# Designing a minibinder against a DUF4097 domain-containing protein

The site on this DUF4097 domain-containing protein from Collinsella stercoris posed a problem of mixed chemistry. Its strands and loops presented backbone groups needing hydrogen-bond partners, with nonpolar side chains scattered among charged ones. All structures and binding effects here were a structure prediction model's presumably reasonable guesses, not measurements.

Target: MPASFTGEIEVHSDSGDVVAADVRELAGLFASTSNGDVIAKNVSATKLDAINENGDTLLSGVESEAILATNFNGDISLGGATARKAQVVNENGDIMLVDMSLKSALTCNSVNGHISAQRLDVVTSSVENANGALEA

Starting binder, 83 residues: SDNEKSTIEIKQVSENELEIIVYENDKVLIFIIRRISDNELEIEEINNGITKTYSYDLNDDDGILSLYFFDDDDPFLTYKPDL

Predicted structure:
């Protein structure tokens, strides 16, 4: 019932971090950087897209319907997420998933790097790694 | 890479108020955005201790708020509210 800052936010940096904290009831949050970290903490958004070319992506305390995290170089860490579905894609680097509660599906793909997952509550999962270790 | 790094922090400070802080070395630029009605935003911009406040009518043009770094041609942030 309280009014919220509804709608979509897109935020982009070329060199530097993009940090979103305590943002609630968005229809979408789209955050990207070319060189730096993408950090989302305590975020509620129907769609959360985090795109990082070089650097780490950290998503923690997320409440969503759809989460997309895509990195080219660097690590992706998701900790404490509630959503319908999540897709995590990394070209080079590790993926760490902890305390995930998904009403539908997790898709997790890496080309080079380790994928570690702990305490996943999901209906279906697809976890693929071309080069590296899988641990769940 | 060079010494210049532009960090963007977004934080919701109340149900209808968003704070955006841009850090660039020794400079800080702050936007405080309040949704005062379905169709109107109030924006407070704080740049080097100088505050500028203005209104933005969401019924104009495409209904998108765009915020820019100083001289950049592209916005660093866009907000498209639900109408």
């Amino acid at each position: 019932m309280p009014a919220s800052f509804t709608g979509e936010i897109e935020v982009h940096s070329d060199s530097g971090d993009v940090v979103a904290a305590d943002v609630r009831e968005l229809a979408g949050l789209f955050a990207s950087t070319s060189n730096g970290d993408v950090i989302a903490k305590n975020v509620s958004a129907t769609k959360l897209d985090a795109i990082n070319e070089n650097g780490d992506t950290l998503l923690s305390g997320v409440e969503s319907e759809a989460i997309l995290a895509t990195n080219f170089n660097g690590d992706i860490s998701l900790g404490g997420a509630t959503a319908r579905k999540a897709q995590v894609v990394n070209e080079n680097g590790d993926i760490m998933l902890v305390d995930m509660s998904l009403k539908s599906a997790l898709t997790c793909n890496s080309v080079n790097g380790h994928i570690s997952a702990q305490r996943l509550d999901v209906v279906t999962s697809s976890v693929e790694n071309a080069n590296g270790a899988l641990e769940a | 890479s060079d010494n210049e790094k532009s960090t963007i922090e977004i934080k919701q400070v109340s149900e209808n108020e968003l704070e955006i802080i841009v850090y660039e070395n020794d400079k800080v630029l702050i936007f405080i955005i309040r949704r005062i009605s379905d169709n109107e935003l109030e924006i407070e911009e704080i740049n080097n201790g100088i505050t500028k406040t203005y209104s933005y009518d969401l019924n104009d043009d495409d209904g998108i708020l765009s915020l820019y770094f100083f001289d950049d041609d592209d916005p660093f942030l866009t907000y498209k509210p639900d109408l």

Each mutant was made from the template, the best design so far, and compared with it. All mutations were in the binder; residues of its partner are marked "target".

## 1. Lys5, Gln12 and Tyr79

The first mutant changed lysine 5 to leucine, glutamine 12 to isoleucine and tyrosine 79 to phenylalanine. Lys5 had rested against target Ser15 and Gly16, while Gln12 and Tyr79 hydrogen-bonded to the backbone of target Arg24 and Thr6, respectively. Predicted affinity fell. The replacements still touched the target, but both hydrogen bonds disappeared, plausibly costing more than nonpolar contact repaid.

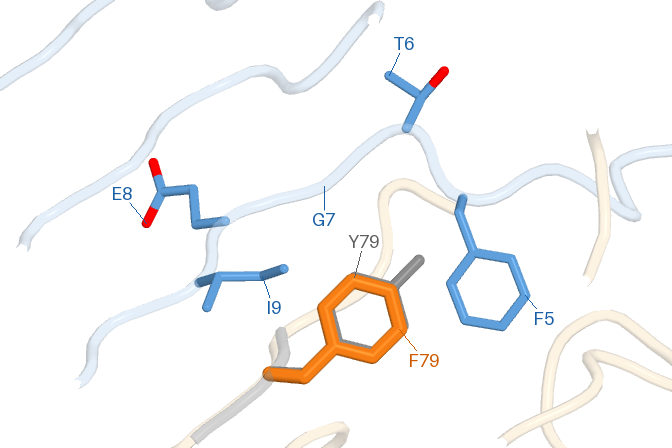
Tyrosine 79 to phenylalanine beside target Phe5, Thr6 and Ile9, with the old side chain gray, the new one orange and target residues blue. Throughout, dashed lines are the polar contacts of just the one model drawn; only those that persist from model to model count as bonds in the text.

## 2. Ile10, Leu77 and Tyr79

Isoleucine 10 to alanine came with leucine 77 to methionine and tyrosine 79 to leucine. Ile10 had touched target Val11 and Ala20; Leu77, target Ile9 and Val11; and Tyr79, target Phe5, Thr6 and Ile9. The result was a predicted loss. Met77 preserved its contacts, but Ala10 kept only backbone bonds and Leu79 lost target Thr6, making these two the likelier causes.

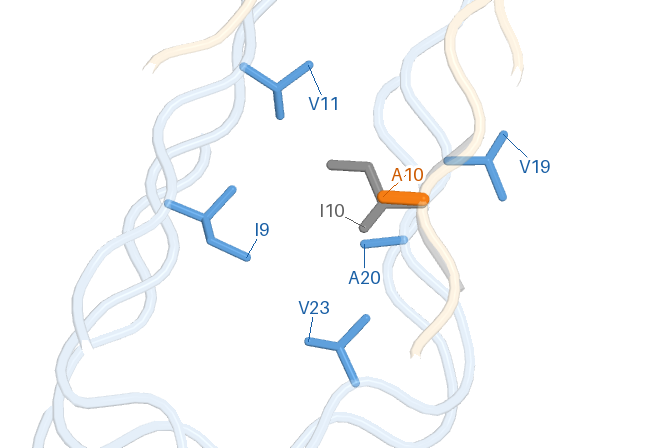
Isoleucine 10 to alanine near target Val11 and Ala20.

## 3. Asp82

Aspartate 82 to proline altered a loop residue lying against target Thr6 and Gly7. Predicted affinity held steady. Proline touched only target Thr6, suggesting that the other contact mattered little.

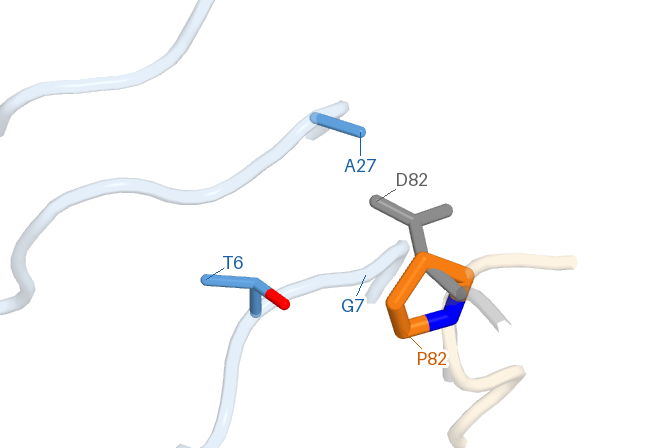
Aspartate 82 to proline near target Thr6 and Gly7.

## 4. Lys5, Lys11 and Ile33

This mutant combined lysine 5 to leucine, lysine 11 to isoleucine and isoleucine 33 to glutamate. Lys5 had met target Ser15 and Gly16, Lys11 grazed target Ala21 through Val23, and Ile33 touched target Phe5. The combination was predicted to weaken binding. Glu33 placed a charge against target Phe5, probably a poor match for its nonpolar ring, and Glu15 lost its backbone bond to that residue. Positions 5 and 11 also lost contact.

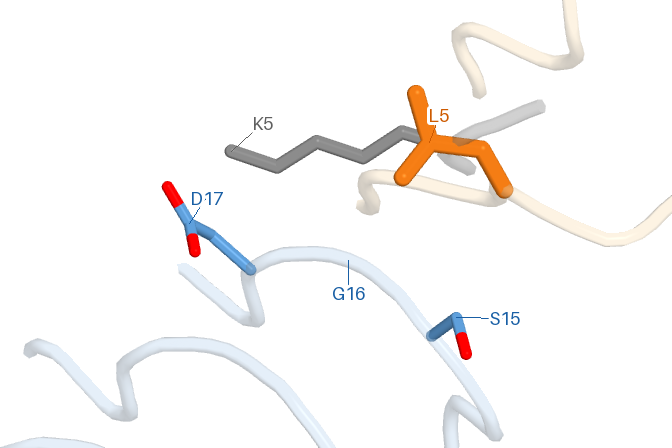
Lysine 5 to leucine near target Ser15 and Gly16.

## 5. Lys5, Ile10 and Glu15

Next came lysine 5 to methionine, isoleucine 10 to phenylalanine and glutamate 15 to aspartate. Lys5 had bordered target Ser15 and Gly16, Ile10 touched target Val11 and Ala20, and Glu15 shared a backbone bond with target Phe5. Predicted affinity hardly moved. Phe10 additionally reached target Ile9, Val19, Val23 and Leu29, and Asp15 formed a salt bridge with target Arg24, while Met5 loosened its contacts. Opposing effects may have cancelled.

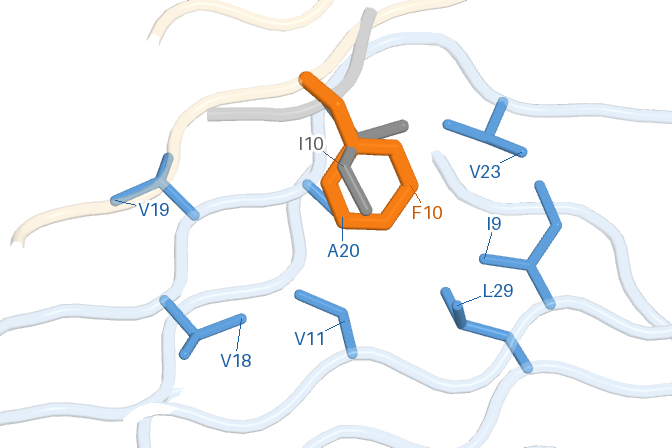
Isoleucine 10 to phenylalanine among target Ile9, Val11, Val23 and Leu29.

## 6. Gln12, Glu15 and Leu18

The mutations were glutamine 12 to glutamate, glutamate 15 to tryptophan and leucine 18 to isoleucine. Gln12 had engaged target Arg24, and the other two target Phe5. There was no appreciable predicted change. The hydrogen bonds survived, Ile18 still met target Phe5, and Trp15 spread across target Pro2 through Ser4, apparently without net benefit.

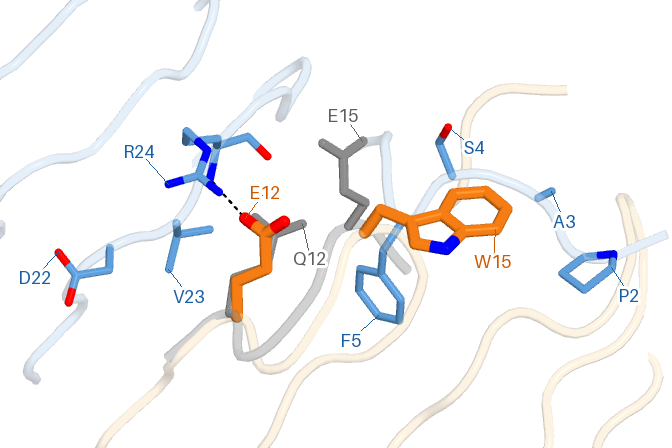
Glutamate 15 to tryptophan and glutamine 12 to glutamate near target Pro2 through Phe5 and Arg24.

## 7. Asp82

Aspartate 82 to alanine trimmed the side chain beside target Thr6 and Gly7. Predicted binding stayed level. Alanine touched target Thr6 and bonded to its backbone, again suggesting that this template did not need the carboxylate.

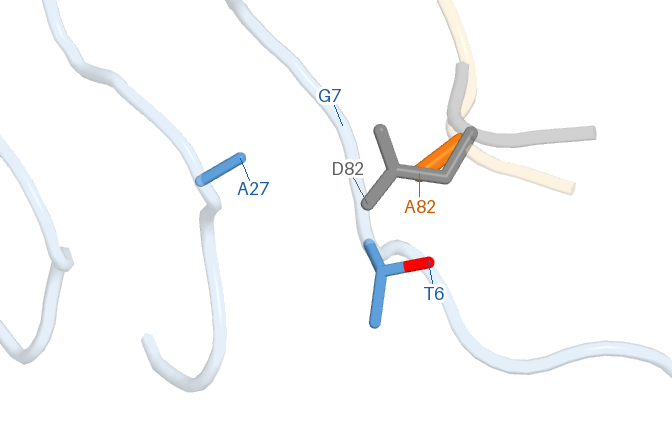
Aspartate 82 to alanine near target Thr6 and Gly7.

## 8. Glu4

Glutamate 4 to glycine removed a loop side chain from a residue that only brushed target Ser15. Predicted affinity was essentially unchanged. Glycine skimmed target Ser15 and Gly16, consistent with a peripheral position.

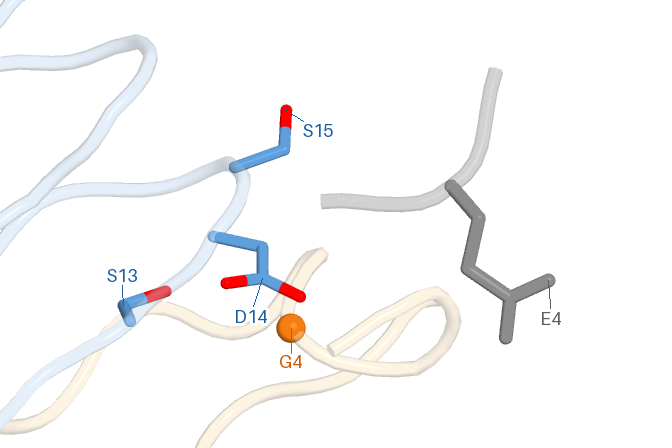
Glutamate 4 to glycine near target Ser15, with the old binder laid onto the new pose.

## 9. Gln12, Ile33 and Lys80

Glutamine 12 to arginine joined isoleucine 33 to glutamine and lysine 80 to glutamine. The original residues had contacted target Arg24, Phe5 and Glu8, respectively, the last through backbone. A large predicted loss followed. The binder could not be placed reliably, so contacts offered no explanation. Repulsion between Arg12 and target Arg24 was one possibility, and a polar neighbor for target Phe5 another.

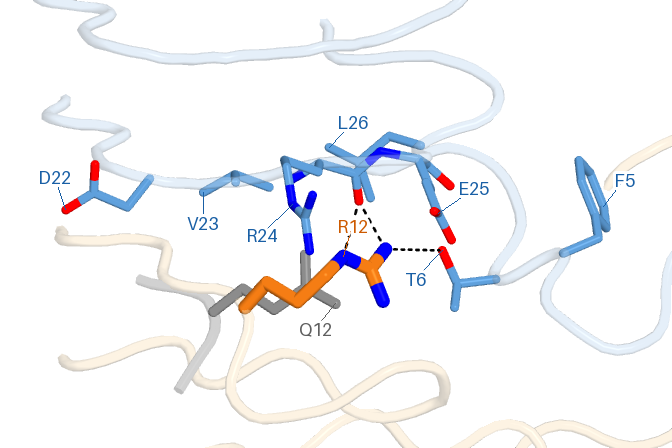
Glutamine 12 to arginine near target Asp22, Val23 and Arg24.

## 10. Phe76

Phenylalanine 76 to tyrosine added a hydroxyl to a strand residue whose backbone paired with target His12. Predicted affinity rose, and this mutant became the template. Tyr76 kept that pairing, lay against target Glu10 and His12, and hydrogen-bonded to the glutamate. The hydroxyl probably gave the ring an anchor on this polar surface. Elsewhere, Gln12 gained a backbone bond with target Asp22.

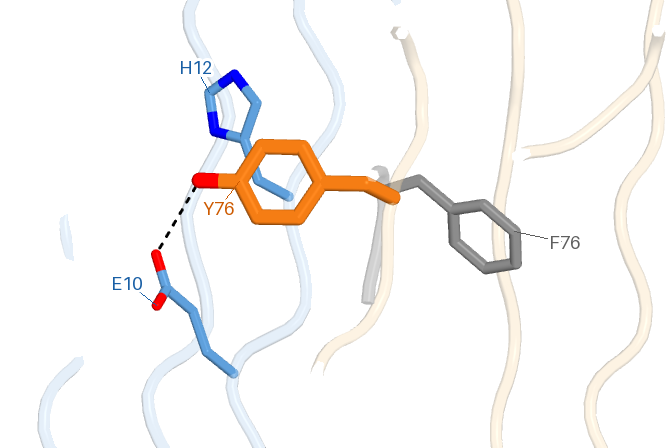
Phenylalanine 76 to tyrosine beside target Glu10 and His12.

## 11. Lys11

Lysine 11 to arginine changed a residue now resting against target Asp22. The prediction showed neither gain nor loss. Arginine only grazed target Ala21 through Val23, so close contact here seemed dispensable.

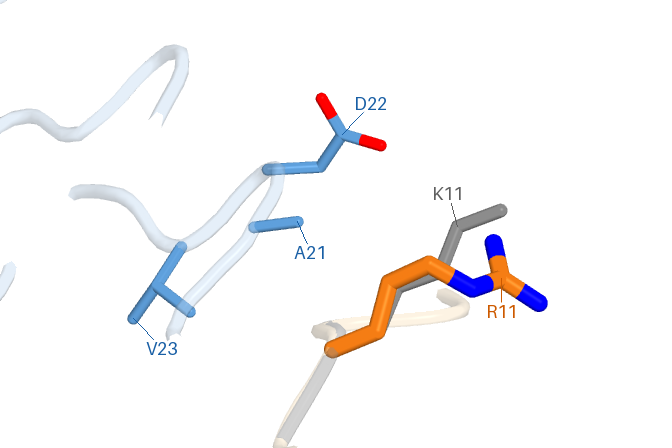
Lysine 11 to arginine near target Ala21, Asp22 and Val23.

## 12. Lys80

Lysine 80 to arginine replaced a residue paired through backbone with target Glu8. Predicted affinity stayed about the same. The bond persisted, presumably because it did not involve the side chain.

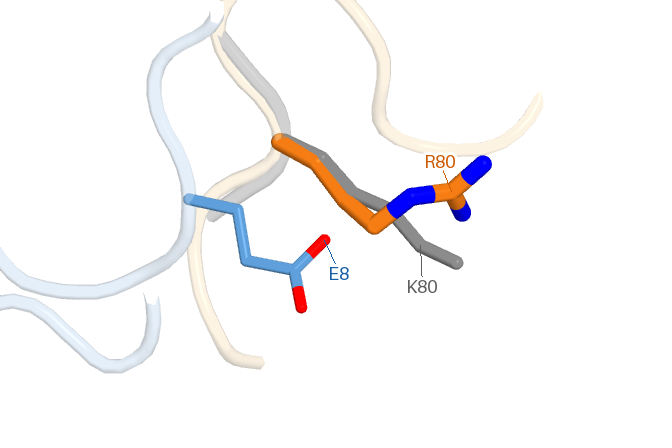
Lysine 80 to arginine beside target Glu8.

## 13. Asn16, Glu17 and Lys80

Asparagine 16 to aspartate and glutamate 17 to lysine accompanied lysine 80 to arginine. Asn16 had touched target Pro2, Glu17 brushed target Phe5, and Lys80 paired with target Glu8. Predicted affinity fell sharply. The binder shifted: Arg80 exchanged its backbone bond for a salt bridge with target Glu10, and Ser6 lost its bonds to target Ser13 and Ser15. Since Arg80 alone had been neutral, the charge changes at 16 and 17 were the likelier triggers.

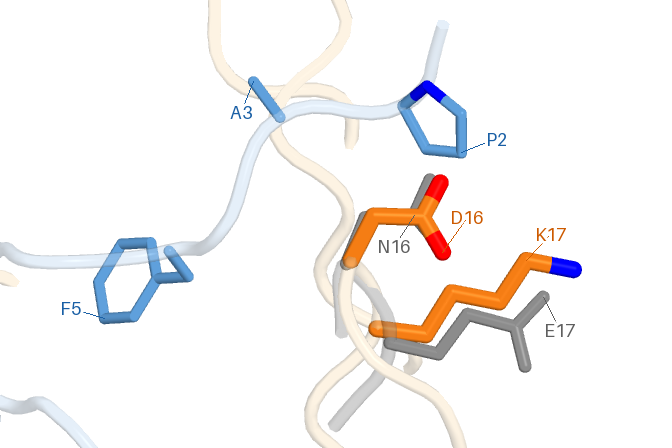
Asparagine 16 to aspartate and glutamate 17 to lysine near target Pro2, Ala3 and Phe5.

## 14. Thr7, Asn16 and Asp82

This mutant carried threonine 7 to lysine, asparagine 16 to lysine and aspartate 82 to glutamine. Thr7 had hydrogen-bonded to target Asp17, Asn16 touched target Pro2, and Asp82 now bonded to target Thr6 and Gly7. The mutations were predicted to weaken binding greatly. All those interactions faded, although Lys7 still touched target Asp17, and Ser6 again lost its bonds. The longer side chains may have unsettled both ends of the interface.

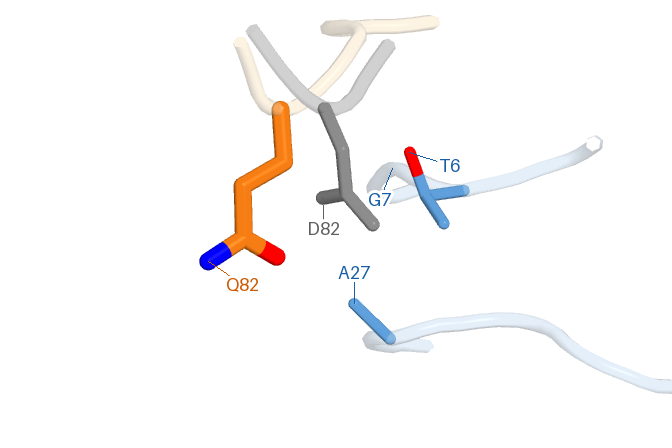
Aspartate 82 to glutamine near target Thr6, Gly7 and Ala27.

## 15. Glu15, Asp74 and Thr78

Glutamate 15 to aspartate was combined with aspartate 74 to asparagine and threonine 78 to lysine. Glu15 had bonded to target Ser4 and Phe5, Asp74 sat close to the like-charged target Asp14, and Thr78 paired with target Glu10. A predicted gain made this the new template. Asp15 traded target Ser4 for a salt bridge with target Arg24. Asn74 kept its contacts without the repulsion, and Lys78 retained its backbone bond. Better charge matching probably helped, though no mutation was tested alone.

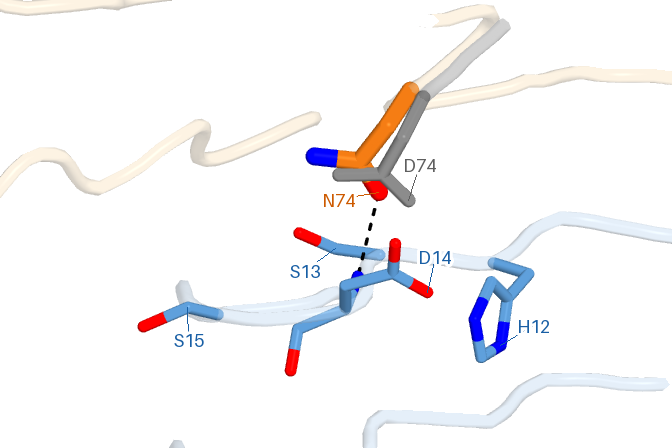
Aspartate 74 to asparagine beside target Ser13 and Asp14.

## 16. Tyr76, Lys78 and Tyr79

Here the mutations were tyrosine 76 to phenylalanine, lysine 78 to glutamate and tyrosine 79 to phenylalanine. Tyr76 and Lys78 had both bonded to target Glu10, and Tyr79 to target Thr6. The predicted loss was large. Both tyrosine hydrogen bonds vanished, and Glu78 brought negative charge close to target Glu10. Undoing mutant 10 probably contributed, alongside that repulsion and the second missing hydroxyl.

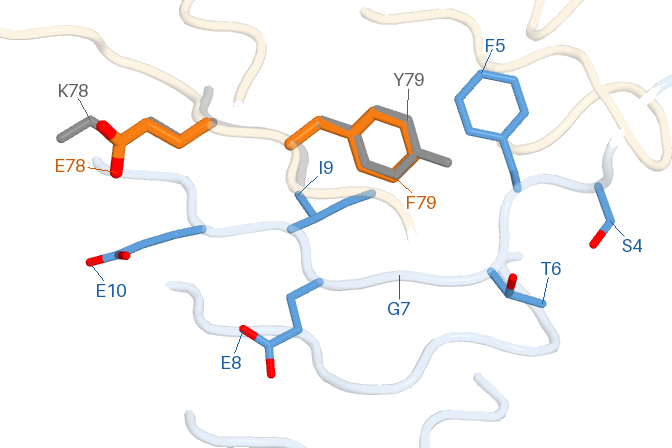
Tyrosine 79 to phenylalanine and lysine 78 to glutamate near target Phe5, Thr6 and Glu10.

## 17. Lys5, Gln12 and Lys78

Lysine 5 to leucine came with glutamine 12 to valine and lysine 78 to arginine. Lys5 had touched target Ser15, Gln12 bonded to target Asp22 and Arg24, and Lys78 paired with target Glu10. Predicted affinity declined, leaving the template in place. Val12 bonded only through backbone. Arg78 gained a salt bridge with target Glu10, but those from Lys11 to target Asp22 and Asp15 to target Arg24 disappeared, perhaps outweighing it.

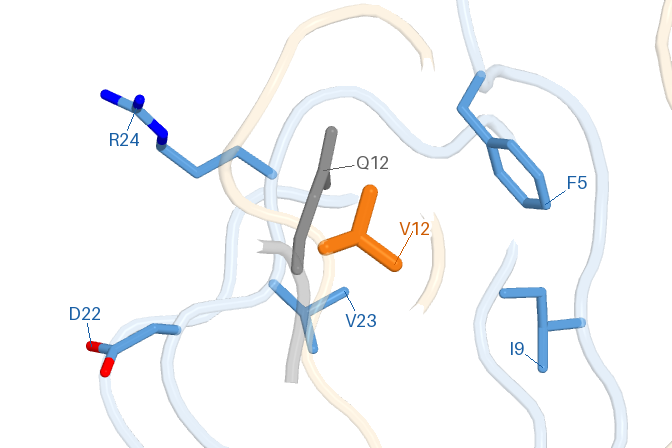
Glutamine 12 to valine near target Asp22, Val23 and Arg24.

## What the target wanted

Mutant 15 was the overall best, carrying Asp15, Asn74, Tyr76 and Lys78. Its interface was confidently modelled, with a large predicted gain over the start.

Final binder: SDNEKSTIEIKQVSDNELEIIVYENDKVLIFIIRRISDNELEIEEINNGITKTYSYDLNDDDGILSLYFFDDDNPYLKYKPDL

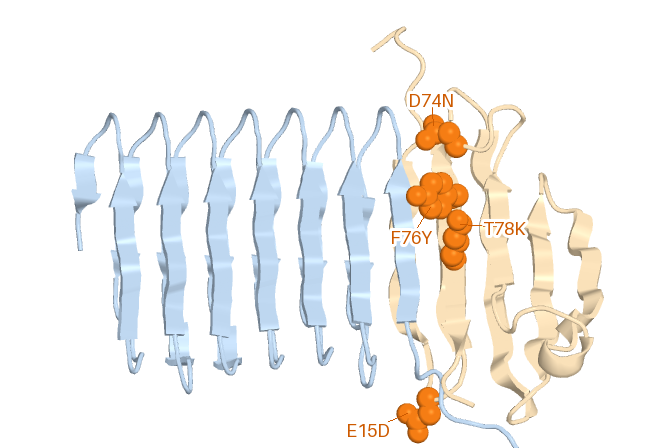
The final complex, with the target pale blue, the binder pale orange and side chains differing from the start as orange spheres.

The predictions favored two binder segments pairing with target backbone: residues 6 to 12 along target Ser13 through Arg24, and residues 76 to 80 along target Glu8 through His12. Between them, they favored nonpolar side chains at 8, 10, 18, 33 and 77, covering target Phe5, Ile9, Val11 and their neighbors.

Tyrosine at 76, bonding to target Glu10, had the clearest support. Combined mutations also favored tyrosine at 79, glutamine or glutamate at 12, aspartate at 15 near target Arg24, neutral asparagine at 74 and lysine at 78.

The predictions argued against acids beside target Glu10 or Asp14, polar residues at 33, alanine at 10, leucine at 5, and disturbing Thr7, Asn16 or Glu17. These warnings all came from combined mutations, so each position's share remained uncertain.